The starting design is a minibinder with two helices, both lying against its target, an Hpt domain-containing protein from an Acidimicrobiia bacterium.

Target sequence: MEPVTTLVFNEESALAVVGGDREFLGTILGIFLEELPKAIETIDSAVANDDDDAVQKAAHKLKGEAGAIGAEAVAVAAKDLNDSARDRNIAAFSDQWAALRAEIERLIPVIQPYTG

Starting binder sequence: MSRRRRRREDDDDEIFSLGDLIDFFGLVFERLKKNPDNPRARRQVMKVLRILRRLMREEARAQ

Modelled complex:
Amino acid sequence: MEPVTTLVFNEESALAVVGGDREFLGTILGIFLEELPKAIETIDSAVANDDDDAVQKAAHKLKGEAGAIGAEAVAVAAKDLNDSARDRNIAAFSDQWAALRAEIERLIPVIQPYTG
Amino acid sequence: MSRRRRRREDDDDEIFSLGDLIDFFGLVFERLKKNPDNPRARRQVMKVLRILRRLMREEARAQ
Repeated sequence: MEPVTTLVFNEESALAVVGGDREFLGTILGIFLEELPKAIETIDSAVANDDDDAVQKAAHKLKGEAGAIGAEAVAVAAKDLNDSARDRNIAAFSDQWAALRAEIERLIPVIQPYTG
Repeated sequence: MSRRRRRREDDDDEIFSLGDLIDFFGLVFERLKKNPDNPRARRQVMKVLRILRRLMREEARAQ
């Protein structure tokens, strides 16, 4: 019975952001999905280069975007990577990026039906 | 759990700021304006502008 504290996709939160407008929600989720490959490429490159500044900026951006659309699990994983980059904890990057990437992959099929 | 700053910290699911929302809707705006001939995109640009205006007012009051 205890609900998951972090959802893959929080529809209620996402609807609140768009004022209950489901057509608009579908649009913003579609745009998020279209931007996602670039975000992945940016973080992947930054992690590969041990570029903590670039990881921090890219993870922060994805965290904010994911949070805005109710993608809580992605947002939490992005926050973890952002925090590690801020702290210059490069040793954590590979595992945290892998965890974030896994949450992104879980998110895609969940929100794709909303897009039109 | 939403009464104070301490409650917000305990309620860790709020992980983005007004500035993050403004930045995201700015991206949405840019993407929608690339399709100027699409009536749906034009209608939704107006929704984005209203949301951005509201968020910018809220950010100004918070300062």

All structures and binding outcomes here come from computation, with no experiment behind them.

On the binder's first helix, Ile15, Phe16, Asp20 and Leu21 rest against the target between Gly64 and Ala75. Binder Phe24, Phe25 and Val28 cover a hydrophobic patch around target Ile28, and binder Arg31 pairs with target Glu34 and Glu35. The second helix gathers around the target's own Phe24, with salt bridges to target Asp21 and Glu23 alongside. Each variant is compared with the reference, meaning the best design so far.

## Variant 1: positions 15 and 31

Changing isoleucine 15 to valine and arginine 31 to glutamate gives a variant that seems, in the model, to bind less strongly than the reference. Both sites are on the first helix. Ile15 rests on target Ala75, while the shorter valine only grazes target Gly67. Glu31 still lies against target Ile31, but it gives up the salt bridges to target Glu34 and Glu35 and brings a negative charge near Glu34. That reversal is the likelier cause, though the replacements are not tested apart. Neither is kept.

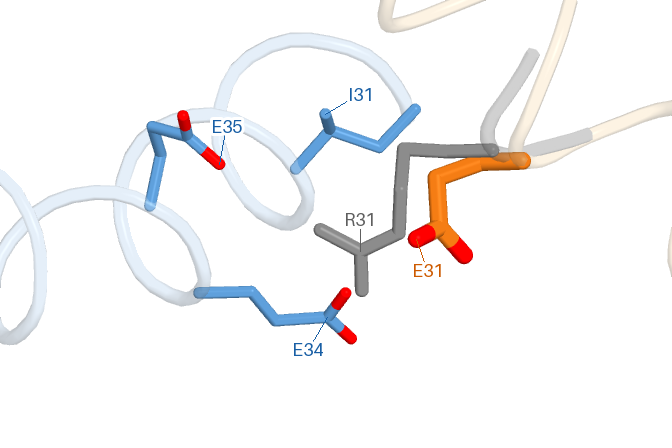
Arginine 31 to glutamate beside target Ile31, Glu34 and Glu35, with the old side chain gray, the new one orange and target residues blue. Dashes in these pictures mark polar contacts in a single prediction; the discussion ignores those that don't recur across predictions.

## Variant 2: position 16

Replacing phenylalanine 16 with glutamate is predicted to make binding stronger. The ring lies on target Gly67 and Ala68, whereas the glutamate just brushes target Lys63. Binder Phe25 also loses touch with target Phe24. An acid may suit this edge of the site, near a lysine, better than a bulky ring does, but such light contact does not fully explain the gain. Glu16 is carried forward.

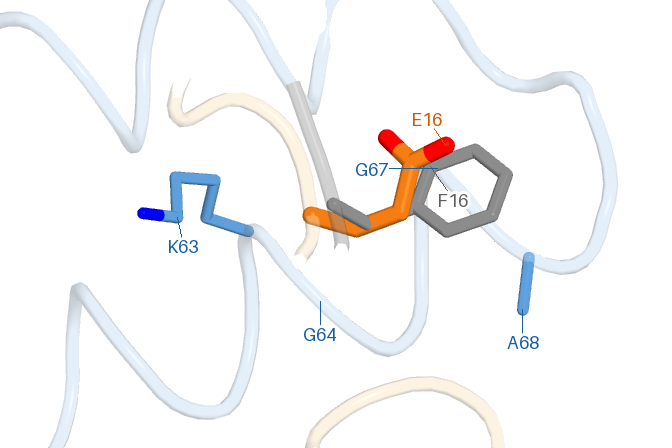
Phenylalanine 16 to glutamate, with target Lys63, Gly64, Gly67 and Ala68.

## Variant 3: positions 10 and 24

With aspartate 10 changed to glutamate and phenylalanine 24 to methionine, predicted binding worsens sharply. Asp10 has no lasting contact with the target, while binder Phe24 sits against target Glu65, Ala68 and Ile69. The variant has no reliable placement, so its contacts cannot be read. Losing a central ring is the natural suspect, although this pair alone cannot establish it. The reference stands.

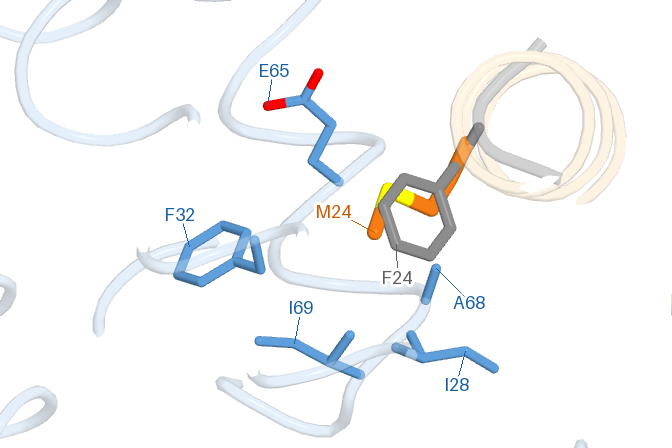
Phenylalanine 24 to methionine among target Ile28, Phe32, Glu65, Ala68 and Ile69.

## Variant 4: position 44

Changing glutamine 44 to arginine appears to impair binding in the prediction. This second-helix glutamine leans on target Phe24 and hydrogen bonds to target Thr27. Arginine keeps the ring contact but trades the hydrogen bond for a salt bridge to target Asp21, and binder Arg40 stops packing against target Glu23. The new charge pair apparently does not repay the lost fit, so Gln44 stays.

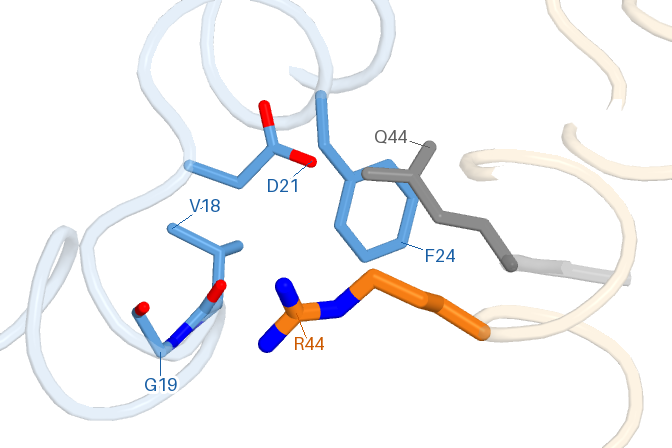
Glutamine 44 to arginine near target Asp21 and Phe24, with the old binder laid onto the new pose.

## Variant 5: position 58

For glutamate 58 to alanine, the computed affinity improves over the reference. The position lies late in the second helix and neither side chain holds a contact with the target, so the interface offers no explanation. Alanine favors helices and may steady the binder itself. Ala58 joins Glu16 in the reference.

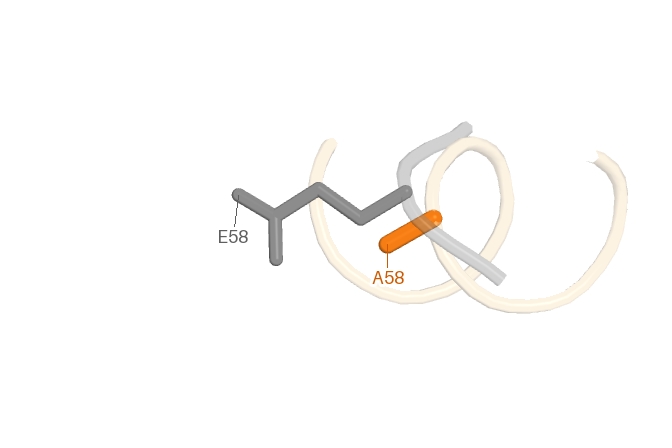
Glutamate 58 to alanine, with the old binder laid onto the new pose and no target residue near enough to draw.

## Variant 6: position 24

The phenylalanine 24 to glutamine variant is predicted to bind far less strongly than the reference. The binder's ring now nestles against target Ile28, Phe32 and Glu65, and with glutamine the model finds no convincing arrangement of the complex. A flexible, polar amide is probably a poor substitute for a broad ring on this largely hydrophobic surface. Phe24 is retained.

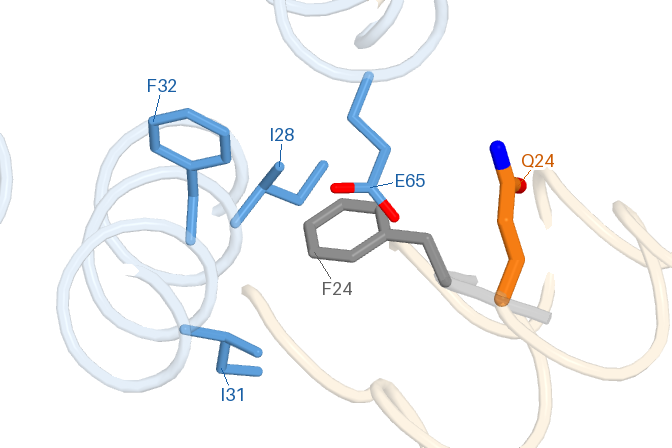
Phenylalanine 24 to glutamine, overlaid on the earlier pose with target Ile28, Ile31, Phe32 and Glu65.

## Variant 7: positions 28 and 32

On this prediction, valine 28 to leucine together with leucine 32 to asparagine would make binding much weaker. In the reference, these first-helix residues meet target Ile31 and, very lightly, target Thr27, respectively. The variant cannot be placed with confidence. Leucine may crowd position 28, or asparagine may remove useful hydrophobic bulk at 32, but the effects cannot be separated. Both are dropped.

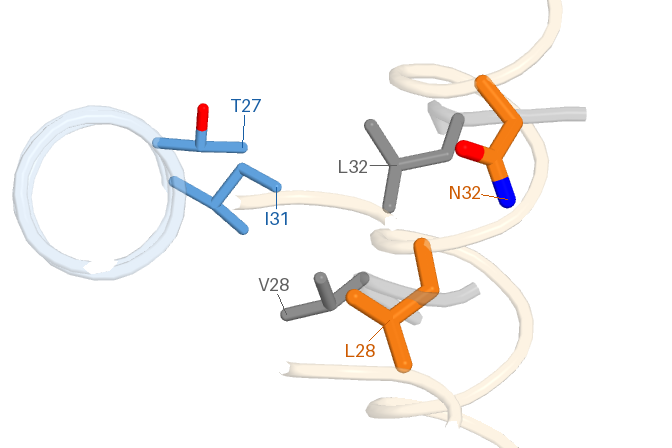
Valine 28 to leucine and leucine 32 to asparagine, overlaid on the earlier pose with target Thr27 and Ile31.

## Variant 8: position 32

With leucine 32 changed to tyrosine, modelled binding falls steeply. No dependable pose emerges, and the leucine's faint contact with target Thr27 hardly accounts for that. Since both asparagine and tyrosine occur in variants that fare badly, a nonpolar side chain of leucine's size may be needed here, perhaps to hold the binder's helices together. Leu32 stays.

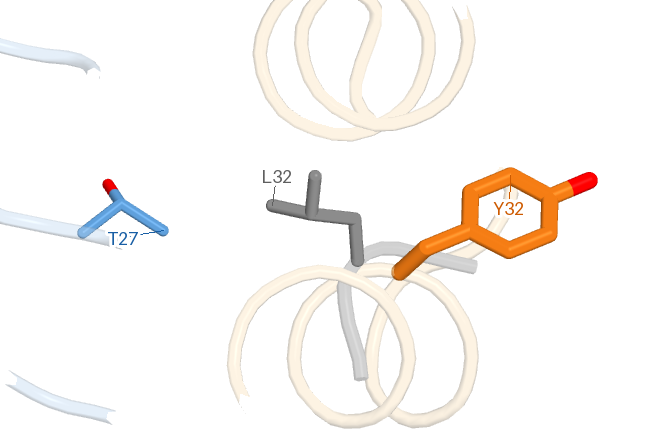
Leucine 32 to tyrosine, overlaid on the earlier pose beside target Thr27.

## Variant 9: positions 17 and 21

Changing serine 17 to phenylalanine and leucine 21 to isoleucine appears to weaken predicted binding. Ser17 just reaches target His60, while the new ring settles on target Gly67. Position 21 contacts target Ala68 with either side chain. Losing a small polar residue near the histidine could matter, as could isoleucine's branching close to the helix backbone. Neither is isolated, and neither is kept.

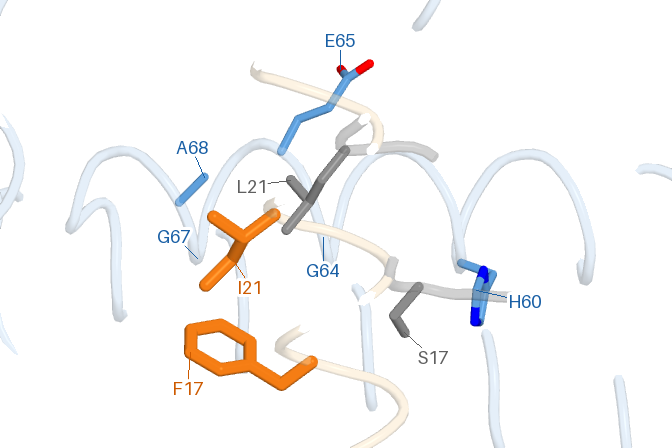
Serine 17 to phenylalanine and leucine 21 to isoleucine, with target His60, Gly64, Glu65, Gly67 and Ala68.

## Variant 10: position 13

After aspartate 13 to glutamate, the expected affinity is about that of the reference. Asp13, on the first helix, hydrogen bonds to target His60, and the longer glutamate forms a salt bridge with target Lys63 instead. One polar interaction seems to substitute for the other. With no clear gain, Asp13 remains.

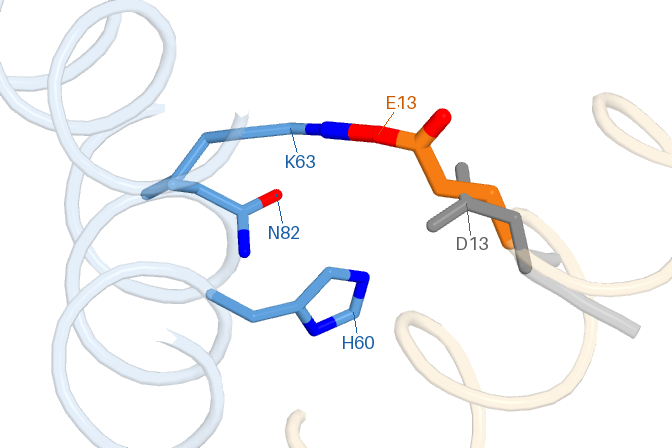
Aspartate 13 to glutamate, with target His60, Lys63 and Asn82.

## Variant 11: positions 12 and 19

The variant with aspartate 12 to alanine and glycine 19 to arginine is predicted to bind more strongly than the reference. Neither position engages the target steadily, before or after. Elsewhere, binder Leu21 leaves target Ala68 and binder Arg31 comes near the like charge of target Lys38, so the contacts do not explain the gain. Both new residues favor a helix more than the old ones, and together they may stabilize this acidic stretch of the first helix. The pair is carried forward.

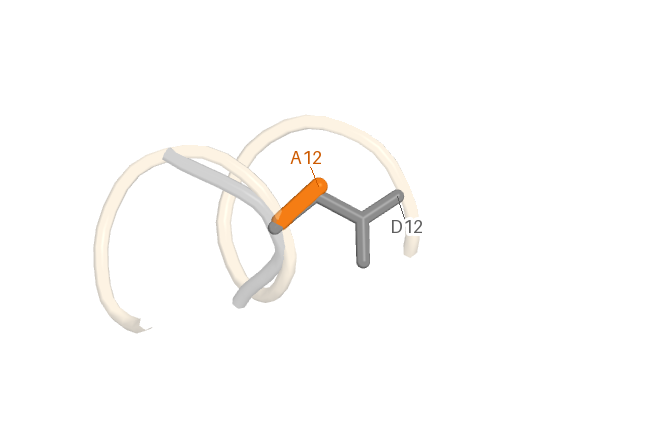
Aspartate 12 to alanine, with no target residue close enough to show.

## Variant 12: position 25

Replacing phenylalanine 25 with histidine would, by this prediction, make binding far weaker. Phe25 presses on target Ile28, and the histidine variant has no trustworthy pose. Histidine is also aromatic, but smaller and much more polar, which suggests that this spot needs a hydrophobic ring. Phe25 is kept.

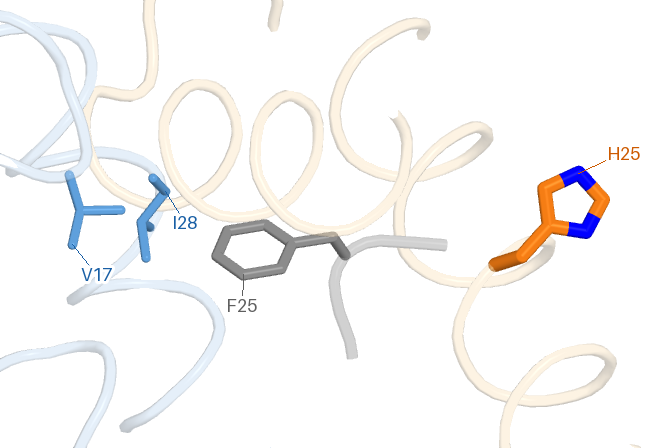
Phenylalanine 25 to histidine, overlaid on the earlier pose with target Val17 and Ile28.

## Variant 13: position 34

Predicted binding with lysine 34 changed to proline worsens. Neither residue makes steady contact with the target, though binder Leu32 settles onto target Thr27 and binder Arg31 moves away from target Lys38. Those shifts look harmless. More plausibly, proline, which lacks a backbone hydrogen bond donor, distorts the end of the first helix. Lys34 stays.

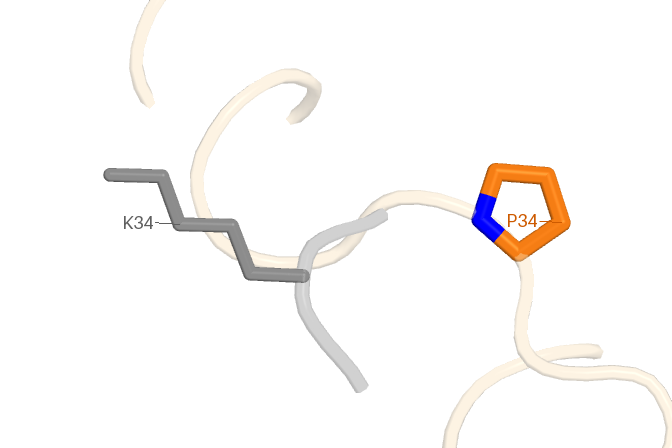
Lysine 34 to proline, with the old binder laid onto the new pose and no target residue within drawing range.

## Variant 14: positions 40 and 47

Arginine 40 to lysine with lysine 47 to alanine appears to impair binding in the model. On the second helix, Lys40 preserves the arginine's packing and salt bridge with target Glu23. Ala47 still touches target Phe24 but cannot reach target Asp21, which Lys47 both lies against and pairs with. Binder Arg31 again moves away from target Lys38. The lost Asp21 bridge is the likelier cause, although it is not tested alone. The reference is unchanged.

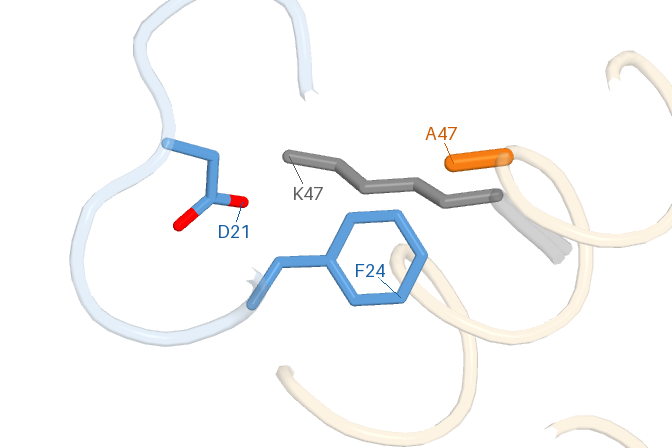
Lysine 47 to alanine beside target Asp21 and Phe24.

## Variant 15: position 28

For valine 28 to methionine, computed affinity drops below the reference. Valine contacts target Ile31, and methionine spreads further, onto target Phe24, Thr27 and Ile28. Binder Arg40 gains a hydrogen bond to target Thr27, but binder Leu27 and Arg31 both come off target Ile31. The longer side chain seems to displace its neighbors, which would also fit the earlier variant containing Leu28. Val28 is retained.

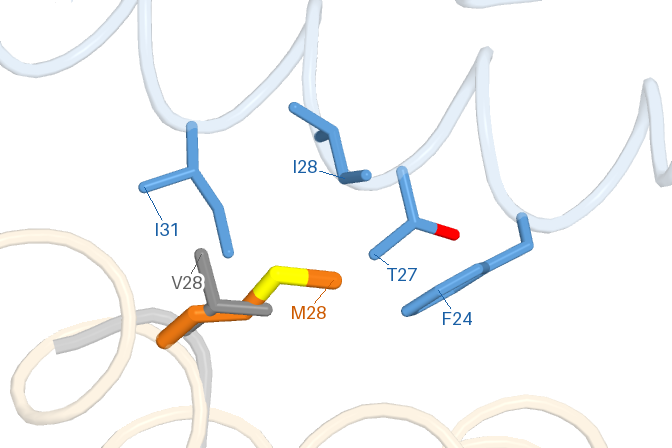
Valine 28 to methionine among target Phe24, Thr27, Ile28 and Ile31.

## Variant 16: position 24

With phenylalanine 24 to methionine as its only replacement, this variant is predicted to bind much less strongly than the reference. Methionine keeps target Phe32 and Glu65 but shifts from Ile28 toward Ala68 and Ile69. Binder Asp13, Glu16 and Ser17 all lose target His60. New contacts, from binder Glu16, Asp20 and Leu21 to target Lys63, Gly64 and Val17 respectively, do not compensate. Given the glutamine result too, the rigid ring probably helps position the whole first helix. Phe24 stays.

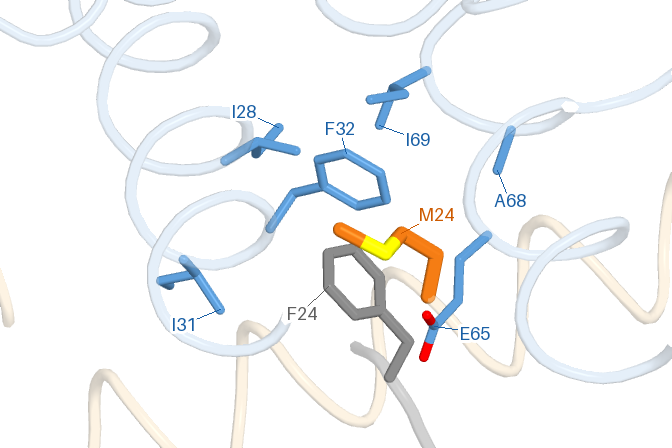
Phenylalanine 24 to methionine, with target Ile28, Ile31, Phe32, Glu65, Ala68 and Ile69.

## The final design and what the target favors

The best design is variant 11, carrying aspartate 12 to alanine, phenylalanine 16 to glutamate, glycine 19 to arginine and glutamate 58 to alanine. It is predicted to bind far better than the start, with a confidently modelled interface.

Final binder sequence: MSRRRRRREDDADEIESLRDLIDFFGLVFERLKKNPDNPRARRQVMKVLRILRRLMRAEARAQ

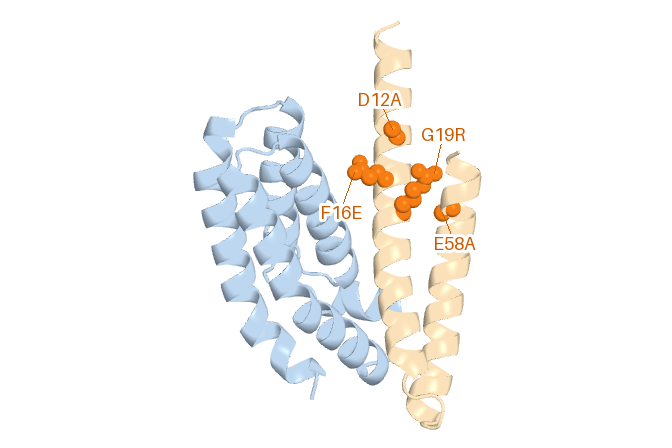
The whole final complex, with the target pale blue, the binder pale orange and side chains that differ from the start as orange spheres.

The predictions favor a hydrophobic center with phenylalanines at binder positions 24 and 25 against target Ile28, a compact valine at 28 against target Ile31, and leucine at 32. Binder Val48 and Ile51 cover target Phe24, though neither is varied here.

Around that center, they favor side chains matched to the target's polar rim. Binder Asp13, Glu16, Ser17 and Asp20 gather at target His60, and glutamate serves about equally well at 13. Binder Gln44 hydrogen bonds to target Thr27. Positive residues face the target's acids: Arg31 at Glu34 and Glu35, Arg40 and Arg43 at Glu23, and Lys47 at Asp21.

Away from the interface, helix-friendly residues look helpful. The predictions argue against giving up either central ring, enlarging position 28, proline at 34 and probably an acid at 31. They also warn against judging a replacement by its new contacts alone, since Arg44 and Met28 each add some while loosening their neighbors' fit.